# Designing a minibinder against an IS200-like transposase domain, one substitution at a time

The surface to cover has three parts. A target helix runs from Q35 to R50, greasy at I38 and L42 and basic at K47 and R50. Beside it is a strand edge, S55 to Y59. Next comes a stretch rich in tryptophan and valine, W164 to V173, with K163 and R168 adding positive charge. The target is the transposase IS200-like domain-containing protein from a Myxococcales bacterium, and the binder is a 68-residue minibinder. Every structure and every outcome here is a computer prediction; nothing was measured at the bench.

Target sequence: MQSTPRKKIKHFNDPGQAHFLTFSCFQRLPLLTKQRPIHWFLSALSKTCRNLDYSLWGYVIMPEHIHLVIHPKTDEYDISAFLQAIKQPVSRVAKSWLSANDPHWLSKLTIQRSDGKKEFHFWQSGGGYDRNVFTEGEARQKIEYLHYNPVRRGLVNDPLEWKWSSARWWEVVGKYGIDLSEY

Starting binder: MLTEKEEKVLDEAVIESIKDGMTEEEIIDKIELIANNLLRPGPGYDEEEMKKIIKEKIKKYKEILKKK

Here is the predicted structure of the unmutated complex.
Amino acid sequence: MQSTPRKKIKHFNDPGQAHFLTFSCFQRLPLLTKQRPIHWFLSALSKTCRNLDYSLWGYVIMPEHIHLVIHPKTDEYDISAFLQAIKQPVSRVAKSWLSANDPHWLSKLTIQRSDGKKEFHFWQSGGGYDRNVFTEGEARQKIEYLHYNPVRRGLVNDPLEWKWSSARWWEVVGKYGIDLSEY
Amino acid sequence: MLTEKEEKVLDEAVIESIKDGMTEEEIIDKIELIANNLLRPGPGYDEEEMKKIIKEKIKKYKEILKKK
Repeated sequence: MQSTPRKKIKHFNDPGQAHFLTFSCFQRLPLLTKQRPIHWFLSALSKTCRNLDYSLWGYVIMPEHIHLVIHPKTDEYDISAFLQAIKQPVSRVAKSWLSANDPHWLSKLTIQRSDGKKEFHFWQSGGGYDRNVFTEGEARQKIEYLHYNPVRRGLVNDPLEWKWSSARWWEVVGKYGIDLSEY
Repeated sequence: MLTEKEEKVLDEAVIESIKDGMTEEEIIDKIELIANNLLRPGPGYDEEEMKKIIKEKIKKYKEILKKK
């Protein structure tokens, strides 16, 4: 997959389509290994899905990146705005917390701009990766893919062992017979 | 509203979240995300009723965990 486009990634905000999203921590640092940033992220994700009318079909939080499968409940939506609504609150809380509790890590996530100003980054710049998902079968394949990512990365031996994904909840609902297109 | 199985799973998630040291707001957000997106895909649960249920579970399990 393309990791660094020459131009800003475009989002194709087509009505009724789901999106498979991937985005990374700044410099792919493992900023999501501790519970505190994960809690910030889950709270931001929950609020954003509610406030912007998106369904979350699946997720995985990896130490340095995130995969989501989302479906807008509205015909008119903006994936860029969705991502910004999640990313900004996490960055703000992280900057505040690190300023008070870990100046070393605050410094590692702060860069000096060409105009001399300092800029804090929790996330890698750019929109990340966005792929429109057209069918229920494709959506299920992407969700299975993201649930198995911790196994492929050697973090756990079974998707249900990874605390920070939707796999344990999909197990509860008996995903067989679920019609994702009815969202 | 919630099935017995869904209720048990949400209870366990609330207990885990309290033990993880999550704030009340963070727990409400997490449990609502699970309930309305992952346990009952589609129309979901009424937002205000679910929030009330989650707050009651938080109060219940914080008290139980304190007394142990």

In the starting model, binder helices 1 and 2 do most of the work. V9 and A13 rest against target W169, D29 and E32 pair with R50, and L33 and N37 meet L56. Each candidate below changes the working design, meaning the best one so far.

## 1. D to L at position 20

D20 sits near the end of the binder's helix 1, where it touches target Q35 and forms a salt bridge with K163. The substitution swaps that charge for a greasy side chain.

Taken on its own, D to L at position 20 appears to disfavor binding, and the predicted loss is large. The working design stays as it was. The model doesn't settle on a trustworthy position for L20, so there are no new contacts to read. Losing the charge opposite K163 is a plausible reason, but only an inference.

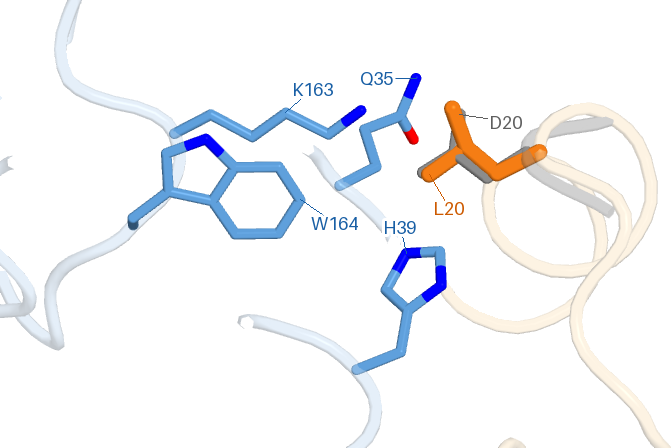
D20L laid onto the earlier design's pose, near target Q35, H39, K163 and W164, with the old side chain in gray, the new one in orange and the target's residues in blue. The close-ups each come from a single predicted structure, whose polar contacts are dashed; the description keeps to bonds found in a majority of the models.

## 2. D to L at position 20, K to F at 30, I to M at 34

The same D20 change returns with two partners on helix 2. K30 has no steady target contact, while I34 rests on W169.

Set against the working design, the triple variant is predicted to bind better, so all three substitutions are carried forward. The pose shifts. L20 now meets Q35, I38, H39 and W164, and its backbone hydrogen-bonds to H39. F30 lies on L42 and Y59, and M34 touches Y59 and W169. Binder E16 picks up a salt bridge with K163, the residue D20 used to pair with. The likely gain is more greasy contact, though the three can't be credited separately.

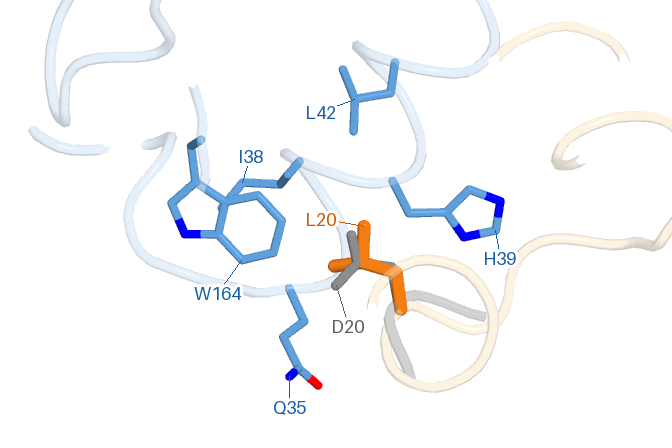
D20L, with the old binder laid onto the new pose, near target Q35, I38, H39, L42 and W164.

## 3. M to L at position 22

M22 is in the loop between helices 1 and 2, resting against target H39.

The predicted grip of the M22L variant on the target loosens, and by a lot; M22 stays. L22 finds no steady partner, the pose shifts, and contacts elsewhere disappear: E6 with V172, E26 with H39, I31 with W169. Both side chains are hydrophobic and similar in size, so the contacts show what is lost but not why so mild a change should cost so much.

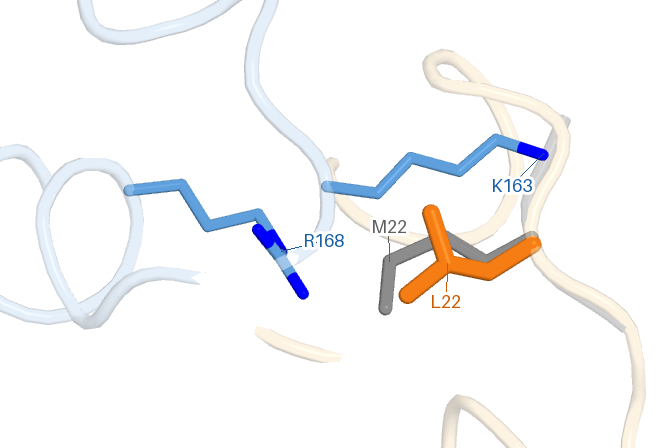
M22L, with the old binder laid onto the new pose, near target K163 and R168.

## 4. N to V at position 37

N37, on helix 2, touches S55 and I178. Its side chain hydrogen-bonds to the backbone of L56, and its own backbone bonds to that of I178.

I'd call N37V a loser for binding the target, with a large predicted drop, so N37 is kept. V37 touches L56 and W169 in a different pose. Valine has no polar group in its side chain to replace the bond to L56, which probably matters here.

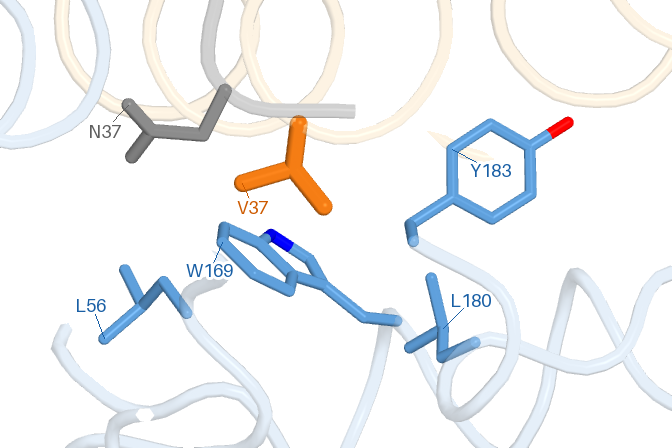
N37V, with the old binder laid onto the new pose, near target L56, W169, L180 and Y183.

## 5. L to D at position 20, F to M at 30, G to K at 42

This candidate restores the original D20, trades F30 for methionine, and puts a lysine at G42, a loop position with no steady contact. L20 and F30 start with the contacts they gained in candidate 2.

Taken together, these substitutions appear to disfavor binding strongly in the prediction, and none is kept. D20 recovers Q35 and its salt bridge with K163, M30 keeps L42 but loses Y59, and K42 reaches Y176. Less greasy contact at 20 and 30 is a reasonable suspect, but K42 can't be ruled out.

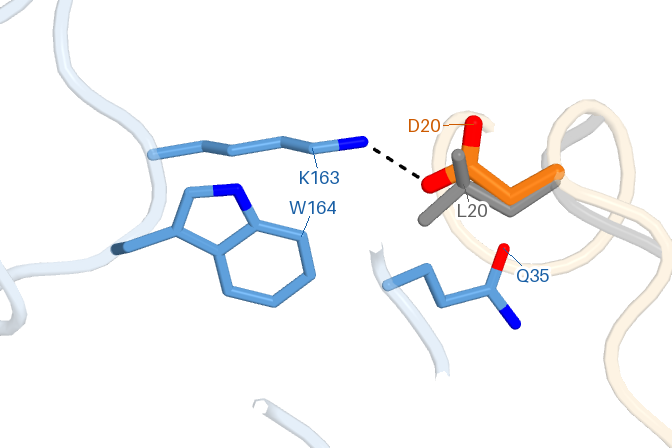
L20D, with the old binder laid onto the new pose, near target Q35, K163 and W164.

## 6. F to K at position 30, M to I at 34, G to K at 42

F30 covers L42 and Y59, M34 covers Y59 and W169, and G42 again touches nothing steadily.

Against the working design, this variant's binding is predicted to be far inferior, and it is dropped. None of the three new side chains gets a position the model trusts. A charged lysine is a poor match for the greasy patch under F30, but that is inference, and the bundle hides each share.

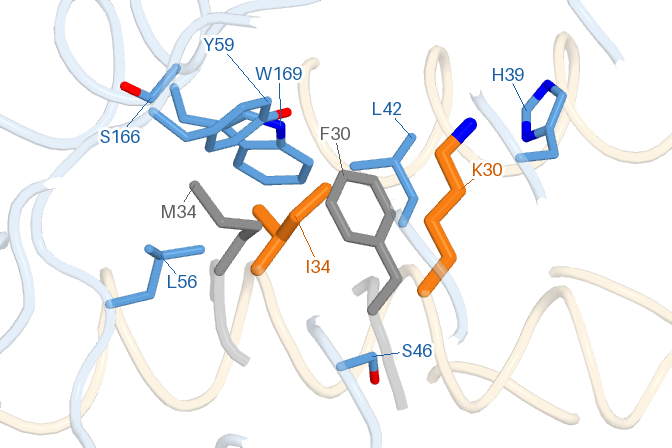
M34I and F30K near target H39, L42, S46, L56, Y59, S166 and W169.

## 7. L to Q at position 38

L38 lies toward the end of helix 2, against W169, W170, V173 and I178.

The predicted grip of the L38Q variant neither tightens nor loosens, and the working design keeps L38. Q38 only grazes W57, the pose shifts, and N37 loses I178, while K5 gains V172. So much greasy contact lost at no predicted cost is surprising, and the contact list doesn't account for it.

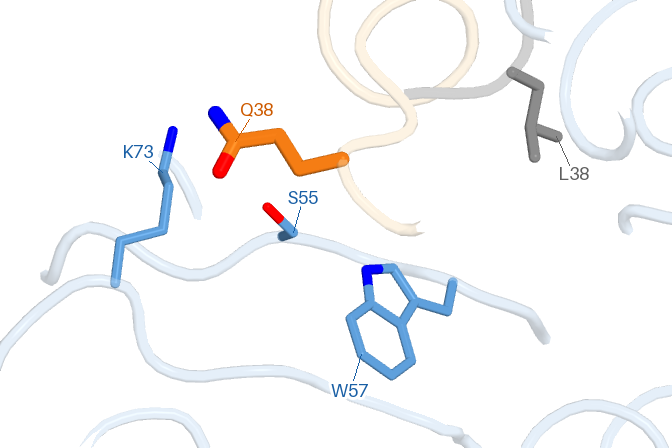
L38Q, with the old binder laid onto the new pose, near target S55, W57 and K73.

## 8. M to I at position 34

This isolates one change from candidate 6. M34 rests on Y59 and W169.

I'd call M34I neutral for binding the target, as predicted; M34 stays. I34 keeps both contacts and adds L56, while N37 loses its touch on I178. One hydrophobic side chain replacing another probably explains the tie. It also shifts suspicion for candidate 6 toward K30, K42 or the combination.

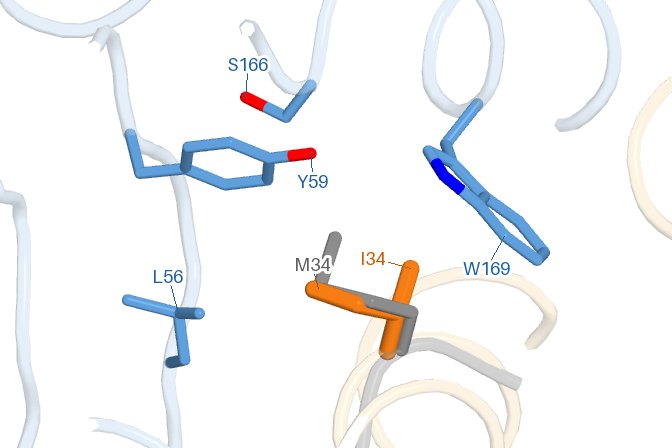
M34I near target L56, Y59, S166 and W169.

## 9. L to F at position 39

L39, at the end of helix 2, sits on W169 and V172.

Taken on its own, L39F appears to be binding-neutral in the prediction, and L39 remains. F39 touches the same two residues. The aromatic ring seems to add nothing that leucine lacks.

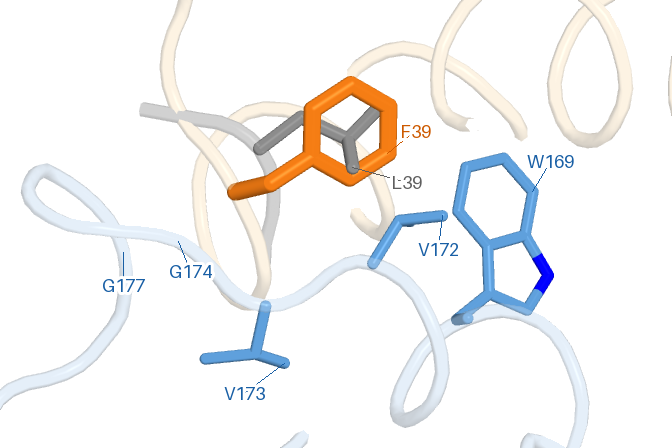
L39F near target W169, V172, V173, G174 and G177.

## 10. K to I at position 5, D to E at 29, N to L at 37

K5 merely brushes V172, D29 pairs with R50, and N37 has the S55, L56 and I178 contacts described in candidate 4.

This variant is predicted to bind much less well than the working design, and nothing is kept. The pose is different: I5 meets Y176, E29 hydrogen-bonds to H39 instead of pairing with R50, and L37 touches only L56. As with valine, leucine can't replace the asparagine's hydrogen bond, which may be part of the problem.

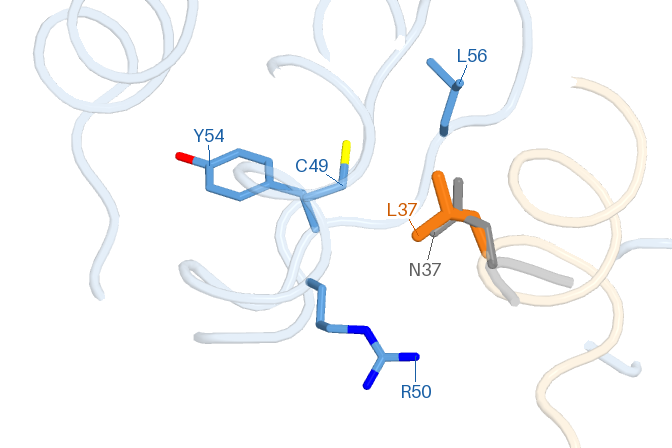
N37L, with the old binder laid onto the new pose, near target C49, R50, Y54 and L56.

## 11. K to T at position 19, N to Q at 37, R to I at 40

K19 grazes Q35, N37 is as before, and R40's backbone bonds to that of Y176.

The predicted grip stays about where it was, and the working design is unchanged. T19 still grazes Q35, I40 has no steady contact, and Q37 hydrogen-bonds to S55. Glutamine keeps a polar amide at 37, which may be why this bundle escapes the losses seen with valine and leucine.

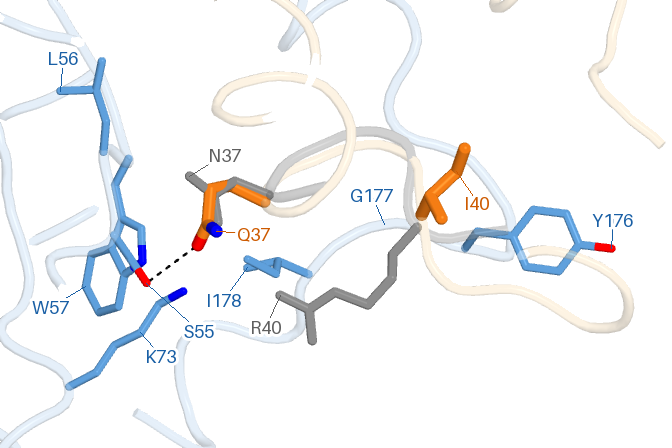
N37Q and R40I near target S55, L56, W57, K73, Y176, G177 and I178.

## 12. E to Y at position 6, K to H at 19, D to E at 29

E6 rests on V172, K19 grazes Q35, and D29 pairs with R50.

I'd call this trio neutral for binding the target, again as a prediction, and it isn't adopted. Y6 adds W169 to its V172 contact, H19 behaves like K19, and E29 keeps the salt bridge with R50 while touching S46 and K47. Keeping the negative charge at 29 likely helps hold things level.

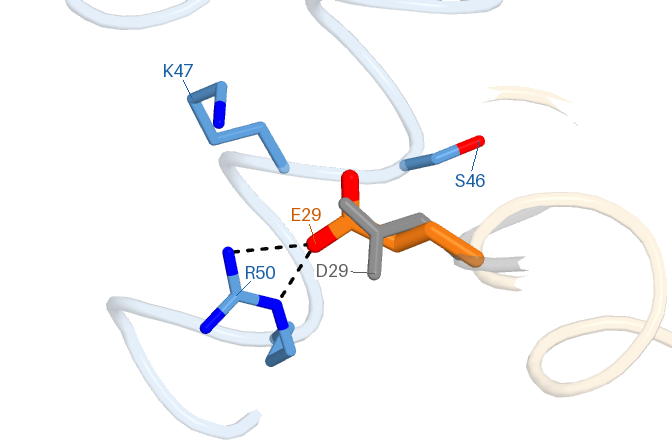
D29E near target S46, K47 and R50.

## 13. E to V at position 12, I to D at 31, L to W at 33

E12 skims R168, I31 rests on W169, and L33 fills in against S46, C49 and L56.

Taken together, these appear to disfavor binding, with a large predicted loss, so all three are rejected. V12 touches R168, while D31 and W33 keep the old partners. The pose shifts, and V9 loses W169. A charged aspartate against tryptophan is the likeliest strain, though the bundle doesn't prove it.

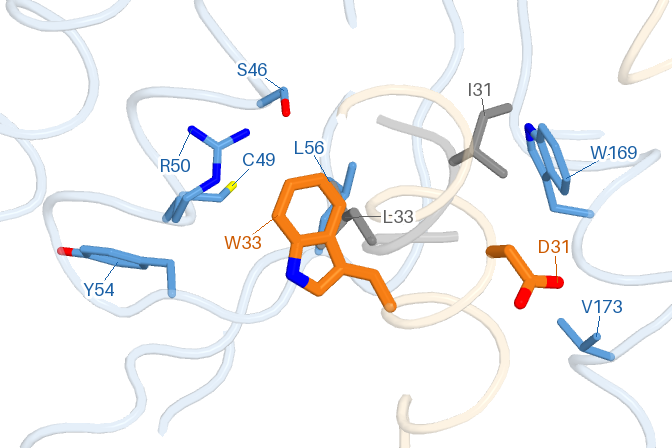
L33W and I31D near target S46, C49, R50, Y54, L56, W169 and V173.

## 14. E to D at position 26, M to F at 34, P to R at 41

E26 hydrogen-bonds to H39 and S43, M34 rests on Y59 and W169, and P41 only skims Y176.

The variant's binding is predicted to be inferior to that of the working design, which stands. D26 keeps S43 and gains a salt bridge with K47 but loses H39. F34 adds L56, and R41 still skims Y176. The shorter acid losing H39 may contribute, but the trio can't be untangled.

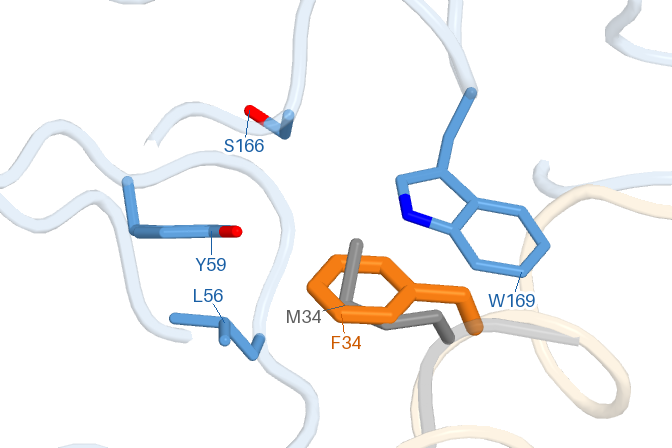
M34F near target L56, Y59, S166 and W169.

## 15. I to L at position 31

I31, in the middle of helix 2, rests on W169.

The predicted grip of the I31L variant tightens, and L31 is carried forward. L31 touches the same tryptophan. Around it, D29's backbone bonds to R50, E32 pairs with R50, and F30 reaches S46, while L20's backbone bond to H39 and N37's contacts with I178 are lost. The differently shaped side chain may let helix 2 settle better near R50, but that is a tentative reading.

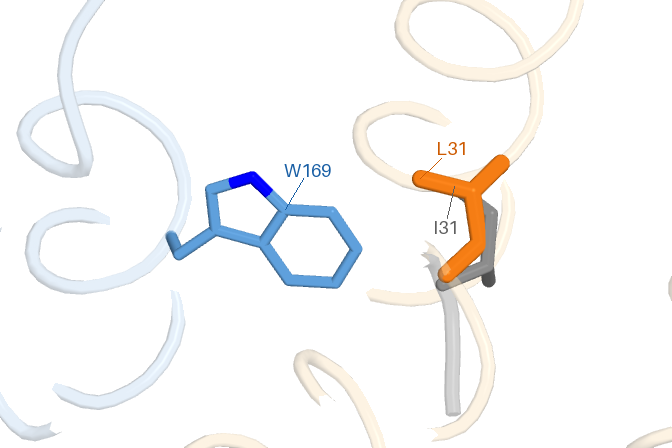
I31L near target W169.

## 16. L to M at position 20, P to Y at 41, E to L at 47

L20 covers Q35, I38 and W164, P41 skims Y183, and E47, on helix 3, skims R50.

I'd call this combination a loser for binding the target, by prediction, and it is set aside. M20 adds H39 and L42, and Y41 meets Y176, but L47 touches nothing steadily and D29's backbone bond to R50 goes. Removing a negative charge near R50 could outweigh the added contacts.

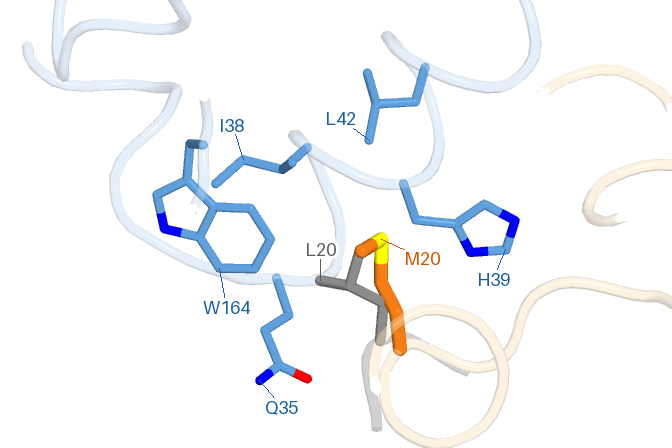
L20M near target Q35, I38, H39, L42 and W164.

## 17. K to E at position 5, E to S at 12, A to R at 35

K5 rests on V172, E12 now forms a salt bridge with R168, and A35 grazes W169.

Taken together, these appear to disfavor binding in the prediction, and none is kept. E5 holds V172 and R35 still grazes W169, but S12 only skims R168. The uncharged serine gives up that salt bridge, a likely but unisolated cause.

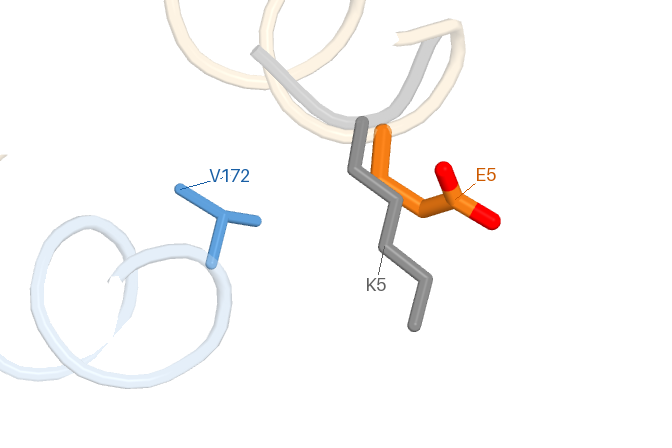
K5E near target V172.

## 18. L to M at position 33, L to I at 38, L to Y at 39

L33 covers S46, C49 and L56; L38 covers W57, W169, W170 and I178; L39 covers W169 and V172.

Against the working design, the variant's predicted binding is indistinguishable, so the leucines stay. M33 keeps every contact, I38 keeps only W169 and W170, and Y39 adds V173. All three positions remain largely hydrophobic, which fits the tie.

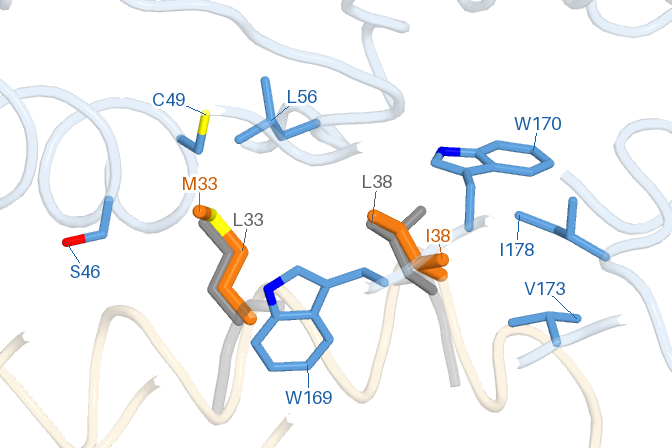
L38I and L33M near target S46, C49, L56, W169, W170, V173 and I178.

## What this target wants from a binder

The best design is the one from candidate 15, carrying D20L, K30F, I34M and I31L. It is predicted to bind far better than the start.

Final binder: MLTEKEEKVLDEAVIESIKLGMTEEEIIDFLELMANNLLRPGPGYDEEEMKKIIKEKIKKYKEILKKK

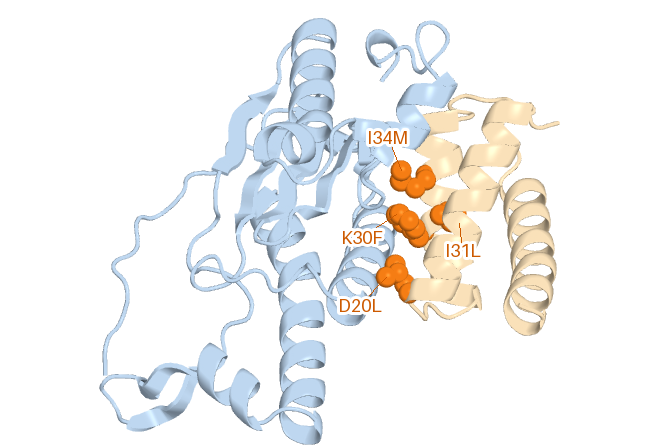
The whole final complex, with the target in pale blue, the binder in pale orange, and the side chains that differ from the start as orange spheres.

The predictions favor a greasy helix 2 facing L42, L56, Y59 and W169. Position 31 has the clearest evidence: leucine beats isoleucine there, and aspartate appears only in a failed bundle. Phenylalanine at 30 belongs to the best design, while methionine and lysine appear there only in losing bundles, both shared with G42K. Position 34 accepts methionine or isoleucine. Positions 38 and 39 are forgiving, and 38 even tolerates glutamine. Leucine at 20 pays off only alongside the changes at 30 and 34, so it shouldn't be treated as a stand-alone fix.

Position 37 wants a polar amide: valine fails alone, leucine fails in company, and glutamine holds level in company. Keep M22, since even leucine is costly there.

Around the greasy center, the target's basic residues suit acids: E12 toward R168, E16 toward K163, and D29 and E32 toward R50. Aspartate and glutamate both seem workable at 29 while they pair with R50. What to avoid, as far as these predictions go, is a charge pressed against W169 or the loss of acids facing the basic rim, though the evidence on those acids comes only from bundled substitutions.